The starting design was an antibody Fv set against the strands and loops of the copper chaperone PCu(A)C from a Gemmatimonadota bacterium.

Target: MRAPHLPLALLLALGACKSGPPVASATLGDLRITEGFAFRPITPASGAAYFRVRNTGSVADTLLEASSPITKGAMFHGGDMAHVDAIPLPPGGELWLKPGGTHLMLSDYSPRPEAGDSLPVTLRFAHAGSITLKLPVRRYNQ

Starting design: VH: QVQLQQPGTELVKPGASVKLSCKASGYTFTDYFMHWVKQRPGQGLEWIGHIYPEDGETNYNEKFKRMATLTVDKSSSTAYMQLSSLTSEDSAVYYCARISESINTGLAYWGQGTSVTVSS VL: EIQMTQTTSSLSASLGDRVTISCRASQDIELWLNWYQQKPDGTVKLLIYYAKNLASGVPSRFSGSGSGTDYSLTISNLEQEDIATYFCQQNYKLPFTFGGGTKLEIK

This is the structural model for those sequences.
Amino acid sequence: MRAPHLPLALLLALGACKSGPPVASATLGDLRITEGFAFRPITPASGAAYFRVRNTGSVADTLLEASSPITKGAMFHGGDMAHVDAIPLPPGGELWLKPGGTHLMLSDYSPRPEAGDSLPVTLRFAHAGSITLKLPVRRYNQ
Amino acid sequence: QVQLQQPGTELVKPGASVKLSCKASGYTFTDYFMHWVKQRPGQGLEWIGHIYPEDGETNYNEKFKRMATLTVDKSSSTAYMQLSSLTSEDSAVYYCARISESINTGLAYWGQGTSVTVSS
Amino acid sequence: EIQMTQTTSSLSASLGDRVTISCRASQDIELWLNWYQQKPDGTVKLLIYYAKNLASGVPSRFSGSGSGTDYSLTISNLEQEDIATYFCQQNYKLPFTFGGGTKLEIK
Repeated sequence: MRAPHLPLALLLALGACKSGPPVASATLGDLRITEGFAFRPITPASGAAYFRVRNTGSVADTLLEASSPITKGAMFHGGDMAHVDAIPLPPGGELWLKPGGTHLMLSDYSPRPEAGDSLPVTLRFAHAGSITLKLPVRRYNQ
Repeated sequence: QVQLQQPGTELVKPGASVKLSCKASGYTFTDYFMHWVKQRPGQGLEWIGHIYPEDGETNYNEKFKRMATLTVDKSSSTAYMQLSSLTSEDSAVYYCARISESINTGLAYWGQGTSVTVSS
Repeated sequence: EIQMTQTTSSLSASLGDRVTISCRASQDIELWLNWYQQKPDGTVKLLIYYAKNLASGVPSRFSGSGSGTDYSLTISNLEQEDIATYFCQQNYKLPFTFGGGTKLEIK
């Protein structure tokens, strides 16, 4: 008559041995967001943030913009530092921002975050909507 | 360099099954969807489906759902497509393909294709 | 599913010509349109993504245009190596669908 209860203890052992630096992960509808982090900006003028997005759904989406309540500006840059407009994510598509490649440039921090802080970044997608990531802040040399 | 290796030809009798392979190299196999595309002689291209190797998640074109099955072997970095109950309409070249790793949204890497011939 | 139509199945042109290949979608696909080149040996290459963007390593004589349901691939200054079949493809919604192809021949 009632739906059976699923045991919740079954999967708690997963991920117990994660070694590398912490990363942010999130799910927004059919989008899977992983590998999120930022470097501590050297000056309040600018710093970089990184993440990965996969579209596992059946409908295309577009990453339209990013923002943070502690910065005045945010824009996507290619590895050549050229401005990149909105980023398409077709079904089965992905975007992987990583050091040396495409990245999120945040500008005019107030305050500048410290290593170990969480940097809030809101991503706005055309189809899936918005989500706020809490990016772990790393020191350079890590 | 990214390479997708496929065998060149397969001869199959009507009603039989065939399992086509696509061996990937030059990248982390589990990081990207693998796509499969059909092309009949002198005809256009048809998307069959795709699979995410990390967890086996699939989407199929409904047209092929009853005859195509996508699987992977992570240990050998190989994607497979099994085609069952073959008819002469299934004689075609079958490609595997992958998207670019940048903000490119198209299928940037293609195998050479396997030519399947179904004849009695 | 979204139907993609290339009404011209073959096209002949001379070296140095400017050619335009058309593609129509059965509904608005919001620029989610790619172009592929298939050489006579079967090799497939991505030329244009998201309607207008040139893929890496593709000569600048190729360009894409259009919006909504109507899209075009233009080849300026046609070269011998451009002998191929050209396919449009939508990646707005699954299943992905391709146009029927336009075979380009040099006179």

Numbering runs sequentially along each chain, and residues without a heavy-chain or light-chain label belong to the target. The heavy chain faced the charged strand residues Arg52, Arg54 and Glu94. The light chain covered Pro88, Pro90 and Pro91 and made backbone hydrogen bonds with Ser58 and Ala60. All structures and outcomes here are a model's predictions, unverified by measurement.

Each variant was built on the best design so far, called the baseline.

## Variant 1: Around the loops

Heavy-chain E57Y and T105L replaced residues resting on Thr56 and on Pro88 and Pro90, respectively. Light-chain Y92M changed Ala60's backbone partner.

With these applied, predicted binding was reduced, and the starting design stayed. The contacts survived, and heavy-chain Tyr57 added a hydrogen bond to Thr56's backbone, leaving the decline unexplained.

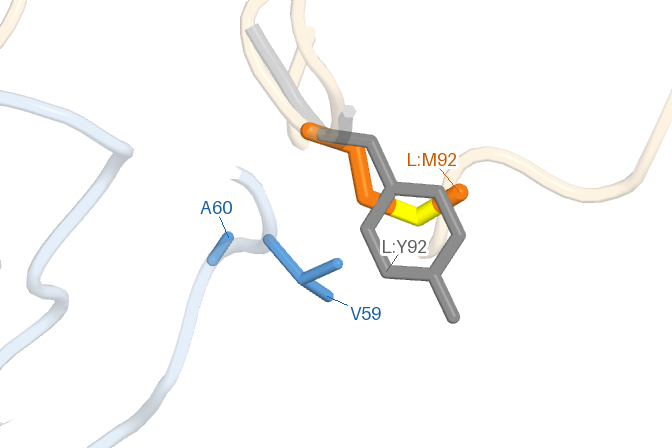
Light-chain Y92M beside Val59 and Ala60, with the old side chain gray, the new one orange and target residues blue. Only one of the repeated predictions is pictured each time, with dashes for its possible hydrogen bonds; the text follows the consensus of the predictions, so the two can differ.

## Variant 2: Moving a tyrosine

Heavy-chain Y52D removed a ring hydrogen-bonded to Arg54, while heavy-chain I99L and I103Y changed CDR-H3 residues that only grazed the target.

The variant brought a predicted affinity gain and became the baseline. Heavy-chain Asp52 formed a salt bridge with Arg54. Heavy-chain Tyr103 lay against Val84 and Ile87 and hydrogen-bonded to Thr102. Either charge pairing or the ring's longer reach may have helped.

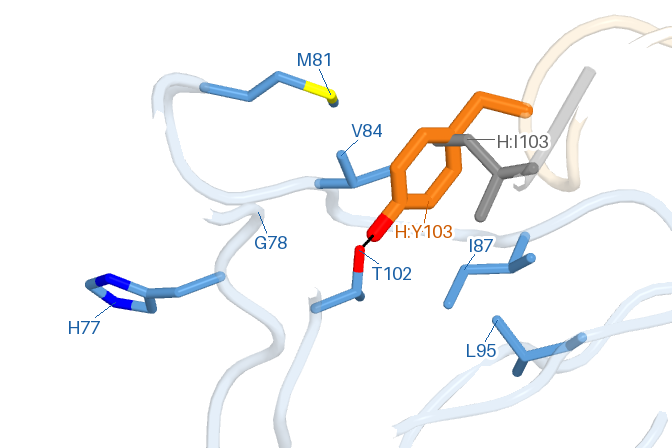
Heavy-chain I103Y among target residues including Val84, Ile87 and Thr102.

## Variant 3: Facing the charged strands

Heavy-chain Y32H replaced a ring now skimming Glu94, and heavy-chain D52Y turned Arg54's salt-bridge partner back into tyrosine.

With both in place, the modelled target was engaged better, making this the baseline. Heavy-chain His32 hydrogen-bonded to Glu94, and heavy-chain Tyr52 to Arg52. Heavy-chain Asp55 and Glu57 took over pairing with Arg54, which may have made the aspartate dispensable.

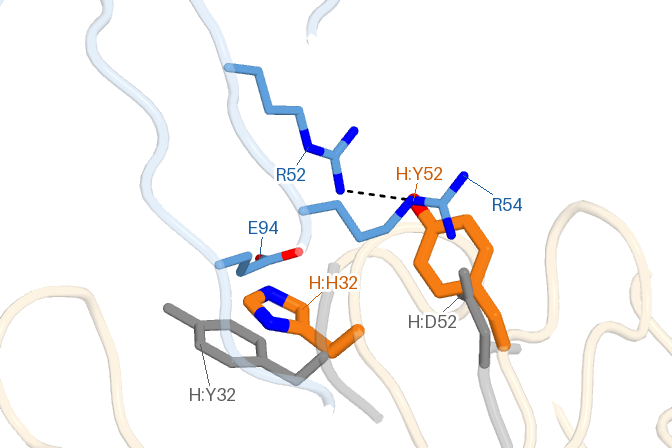
Heavy-chain D52Y and Y32H with Arg52, Arg54 and Glu94.

## Variant 4: CDR-H1 and CDR-L3

Heavy-chain D31E lengthened the acid paired with Arg52. Light-chain K93G removed a side chain lying on Val59, and light-chain L94F enlarged one touching Ser58 and Pro91.

Together they appeared to impair predicted binding severely and were dropped. Heavy-chain Glu31 paired with Lys98 instead of Arg52, while the Val59 packing and the heavy-chain His32 hydrogen bond disappeared. These losses may have added up.

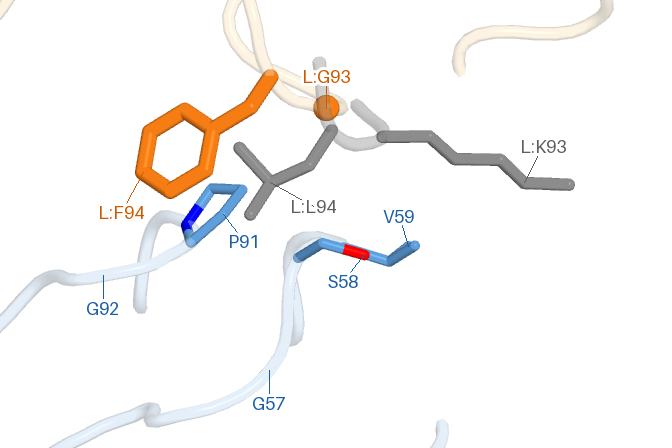
Light-chain L94F and K93G near Ser58, Val59 and Pro91.

## Variant 5: Shifting hydroxyls

Heavy-chain F33Y altered a ring touching Arg54, Thr56 and Gly92. Heavy-chain L99T changed a marginal contact, and heavy-chain Y103I removed the ring reaching Thr102.

According to the model, these likely had little effect on binding, so the baseline stood. Heavy-chain Tyr33 gained a hydrogen bond to Arg54 while heavy-chain Ile103 made only glancing contact, possibly an even trade.

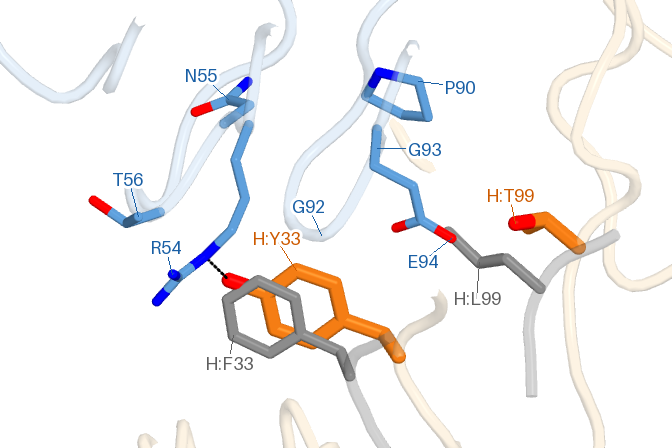
Heavy-chain F33Y and L99T near Arg54, Gly92 and Glu94.

## Variant 6: Three nonpolar side chains

Heavy-chain N59F replaced an amide bonded to Thr56's backbone, and heavy-chain Y103V shortened the residue on Val84, Ile87 and Thr102. Light-chain Y92L changed Ala60's partner.

The short version was likely no change in predicted binding, and none was kept. Heavy-chain Phe59 found Ser58, perhaps offsetting the looser fit of heavy-chain Val103. The Ala60 bond, which uses only backbone atoms, persisted.

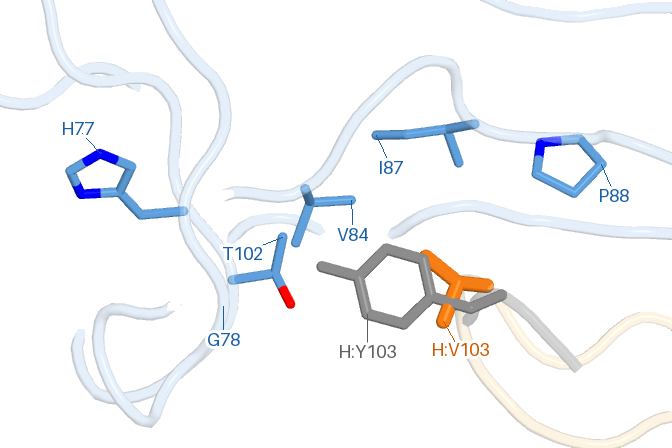
Heavy-chain Y103V near Val84, Ile87, Pro88 and Thr102.

## Variant 7: Around Gly92

Heavy-chain F33V removed the ring on Arg54, Thr56 and Gly92. Heavy-chain H50R and L99S changed residues brushing Pro91 and Gly92.

With these applied, computed binding was sharply reduced, and the baseline stayed. Heavy-chain Arg50 bonded to Pro91's backbone, but heavy-chain Val33 and Ser99 made little or no contact, and heavy-chain Asp31 lost Arg52. Adding a positive charge to a surface facing two arginines may also have hurt.

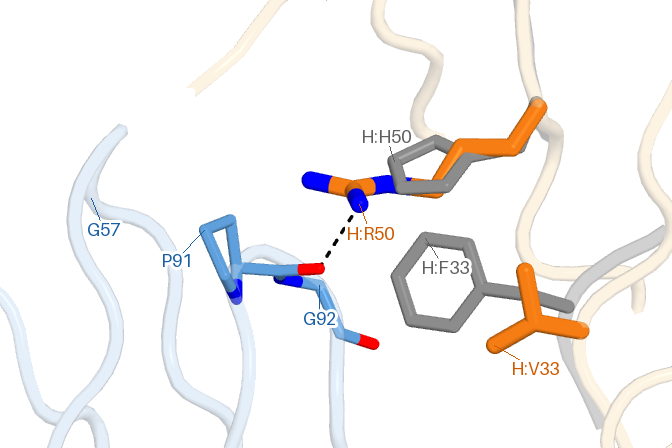
Heavy-chain F33V and H50R near Gly57, Pro91 and Gly92, with the old binder laid onto the new pose.

## Variant 8: An arginine in CDR-H3

Heavy-chain H32Y and Y103I replaced the hydrogen-bond partners of Glu94 and Thr102. Heavy-chain L99R put a charge where leucine had skimmed Pro90 through Gly93.

The result was a large predicted affinity loss, and the variant was discarded. Heavy-chain Arg99 formed a salt bridge with Glu94, but both earlier hydrogen bonds vanished. The bridge may not have repaid the cost of burying a bulky charged group.

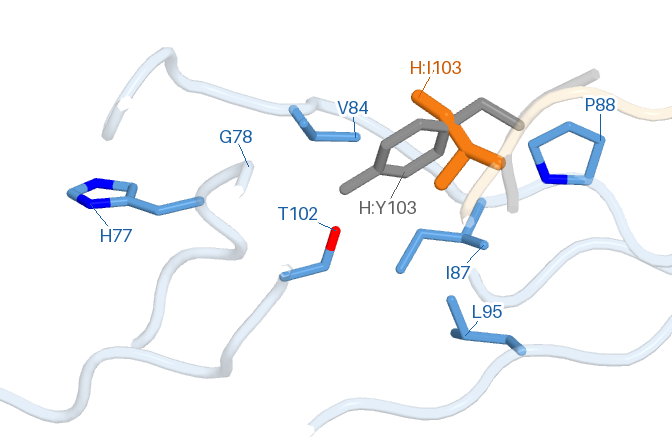
Heavy-chain Y103I near Val84, Ile87 and Thr102.

## Variant 9: Two smaller side chains

Heavy-chain S102A changed a residue grazing Glu94 through Trp96, and light-chain K93S shortened the lysine on Val59.

With this pair in place, the modelled target was engaged worse than by the baseline, which remained. Heavy-chain Ala102 met Leu95, but light-chain Ser93 scarcely reached Val59. Lysine's long hydrocarbon stem may have supplied useful packing.

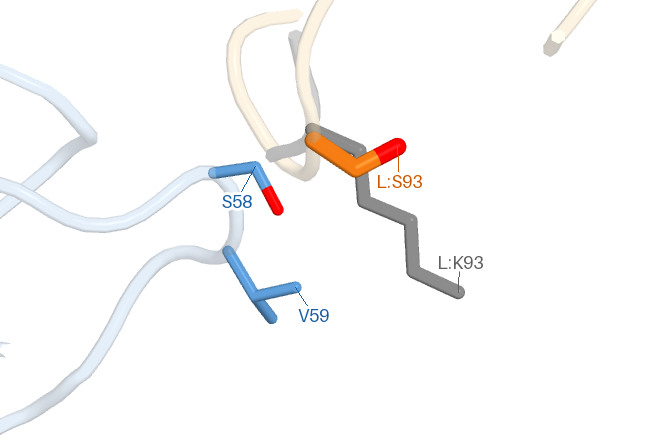
Light-chain K93S beside Ser58 and Val59.

## Variant 10: Three larger side chains

Heavy-chain D31E extended Arg52's partner, and heavy-chain T105I changed the residue on Pro88 and Pro90. Light-chain L94Y replaced the leucine against Ser58 and Pro91.

The set appeared to impair predicted binding greatly and was not kept. Heavy-chain Ile105 and light-chain Tyr94 preserved their contacts, but heavy-chain Glu31 lost Arg52 and heavy-chain His32 lost its Glu94 bond. The resemblance to variant 4 suggested a shared cause, though both combined the longer acid with a ring at light-chain 94.

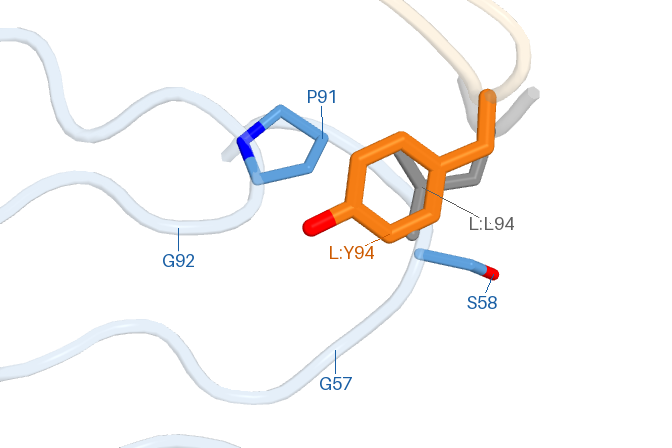
Light-chain L94Y with Gly57, Ser58, Pro91 and Gly92.

## Variant 11: Two rings and a glycine

Heavy-chain F33Y added a hydroxyl to the ring on Arg54, and heavy-chain S102G removed a lightly contacting side chain. Light-chain W32F shrank the ring spanning Ala60, Asp61 and Pro88 through Pro90.

From what the model said, these likely enhanced binding, and all entered the baseline. Heavy-chain Tyr33 hydrogen-bonded to Arg54, and light-chain Phe32 retained Ala60, Pro88 and Pro90. Light-chain Glu30, Tyr50 and Tyr92 gained contacts with His127, Pro88 and Val59, respectively. The smaller ring may have let its neighbors settle, although no replacement was tested alone.

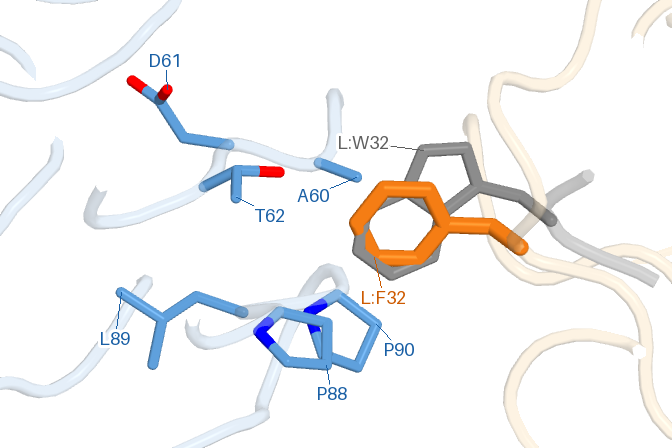
Light-chain W32F near Ala60, Asp61, Pro88 and Pro90.

## Variant 12: Two tyrosines

Heavy-chain Y52F removed the hydroxyl bonded to Arg52, and light-chain Y50R replaced a ring on Pro88.

In short, predicted binding was about unchanged, and the baseline held. The hydrogen bond went, but heavy-chain Phe52 still lay on Arg54 and light-chain Arg50 on Pro88, suggesting that packing sufficed.

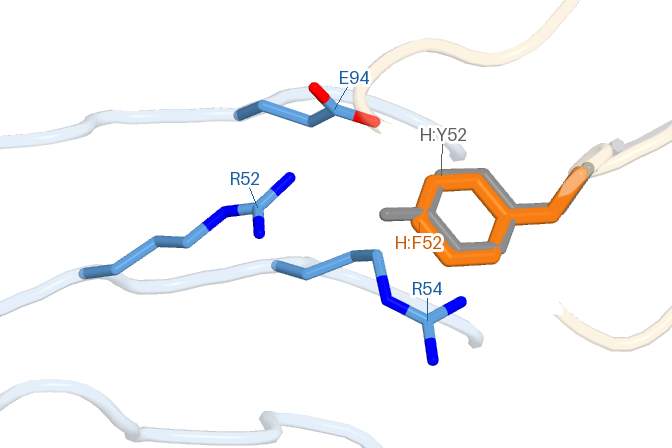
Heavy-chain Y52F with Arg52, Arg54 and Glu94.

## Variant 13: The CDR-L3 aromatics

Light-chain Y92Q replaced the ring on Val59 and Ala60, and light-chain F96I the ring on Pro91. Heavy-chain N59D changed a residue just brushing Thr56.

With these applied, binding was expected to be maintained, and none was adopted. Light-chain Ile96 and heavy-chain Asp59 had no steady contact, but light-chain Gln92 kept the backbone bond to Ala60. Neither ring seemed essential.

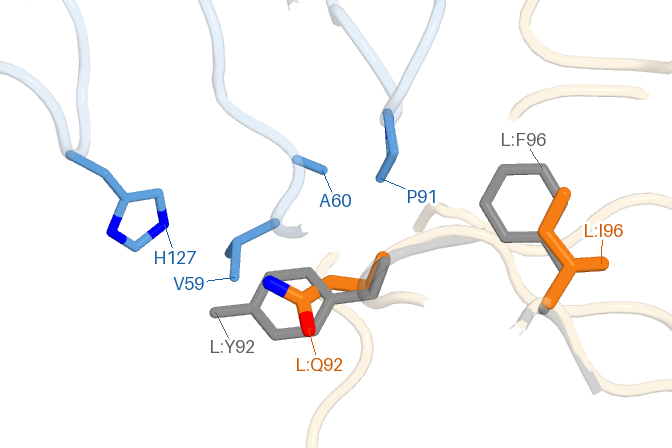
Light-chain Y92Q and F96I with Val59, Ala60, Pro91 and His127.

## Variant 14: Three hydrogen-bond partners

Heavy-chain Y33S and Y52F and light-chain E30D changed the partners of Arg54, Arg52 and His127, respectively.

The variant reached predicted affinity parity, leaving the baseline in place. All three bonds went, but heavy-chain Ser33 bonded to Gly92's backbone. Heavy-chain Glu54 bridged both arginines as heavy-chain Asp31 lost its salt bridge, a rearrangement that plausibly compensated.

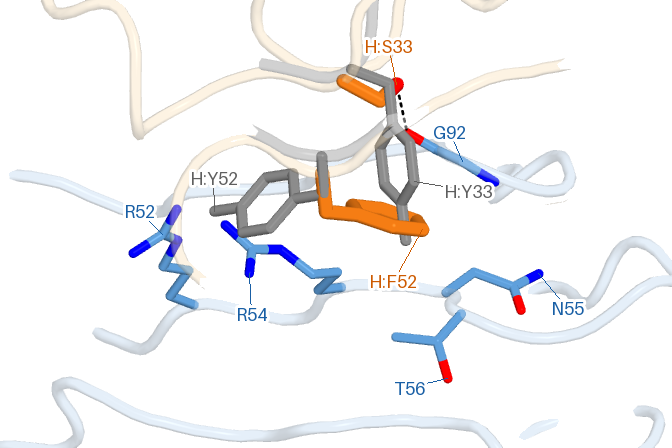
Heavy-chain Y52F and Y33S near Arg52, Arg54, Thr56 and Gly92.

## Variant 15: An amide for an acid

Heavy-chain D31Q neutralized Arg52's partner, and heavy-chain Y33L replaced the ring bonded to Arg54. Light-chain L94F revisited the contact with Ser58 and Pro91.

With these in place, the modelled target was engaged about as well as by the baseline, which stayed. Heavy-chain Gln31 touched Trp96 and bonded to Lys98, while heavy-chain His50 and Tyr52 settled on Gly92, perhaps replacing the lost arginine contacts. So neither losing Arg52 nor adding light-chain Phe94 seemed enough to explain variant 4.

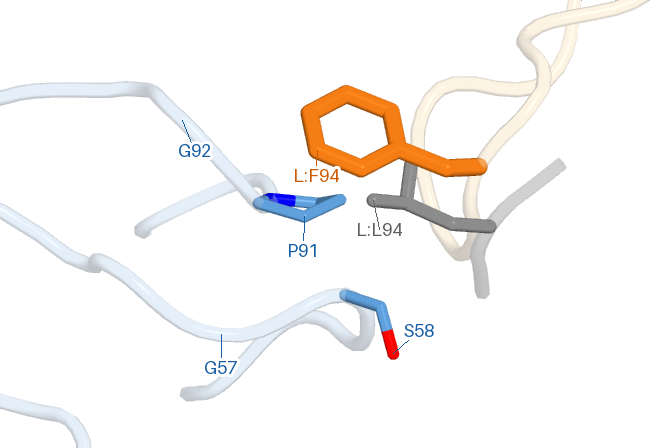
Light-chain L94F with Gly57, Ser58, Pro91 and Gly92.

## Variant 16: Branched side chains

Heavy-chain Y33T replaced the ring on Arg54 and Gly92, and heavy-chain N59I changed a faint Thr56 contact. Light-chain F32I replaced the ring on Ala60, Pro88 and Pro90.

These appeared to impair predicted binding and were dropped. Heavy-chain Thr33 bonded to Gly92's backbone, as the tolerated serine had. Light-chain Ile32 retained only Pro88, making its reduced coverage the likelier cause.

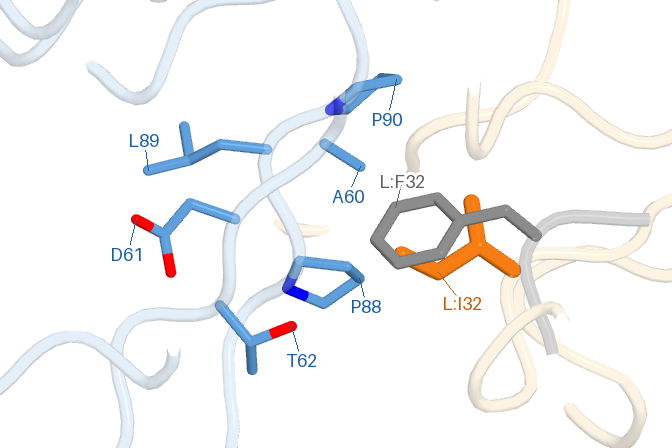
Light-chain F32I near Ala60, Pro88 and Pro90.

## The final design and what the target wants

Variant 11 was the best overall, with a confidently modelled interface and far better predicted binding than the start. It carried heavy-chain Y32H, F33Y, I99L, S102G and I103Y, plus light-chain W32F.

Final design: VH: QVQLQQPGTELVKPGASVKLSCKASGYTFTDHYMHWVKQRPGQGLEWIGHIYPEDGETNYNEKFKRMATLTVDKSSSTAYMQLSSLTSEDSAVYYCARLSEGYNTGLAYWGQGTSVTVSS VL: EIQMTQTTSSLSASLGDRVTISCRASQDIELFLNWYQQKPDGTVKLLIYYAKNLASGVPSRFSGSGSGTDYSLTISNLEQEDIATYFCQQNYKLPFTFGGGTKLEIK

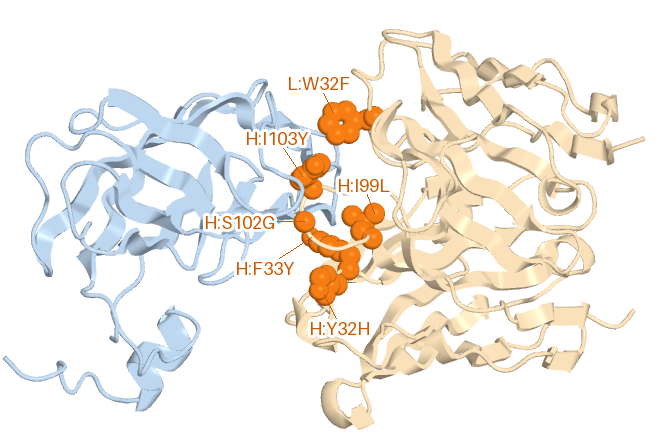
The final complex, with the target pale blue, the binder pale orange and side chains that differ from the start as orange spheres.

The predictions favored an aromatic ring at light-chain 32 across Ala60, Pro88 and Pro90, with phenylalanine in the best design. Light-chain 92 and 94 held Ala60 and Ser58 through backbone bonds that survived every side chain tried. Light-chain Lys93 on Val59 and heavy-chain Thr105 on the prolines looked worth keeping, since every variant changing either fared worse.

Opposite Arg52 and Arg54, the predictions favored acids and rings: heavy-chain Asp31, Tyr33 and Tyr52. This network tolerated several replacements, often by finding new partners. Heavy-chain Tyr103 added reach toward Val84 but seemed optional.

The choices to avoid were glutamate at heavy-chain 31, arginine at heavy-chain 50 or 99, larger aliphatic residues at heavy-chain 105, short ones at light-chain 93 and isoleucine at light-chain 32. Each appeared only alongside other replacements, so these warnings remain inferences.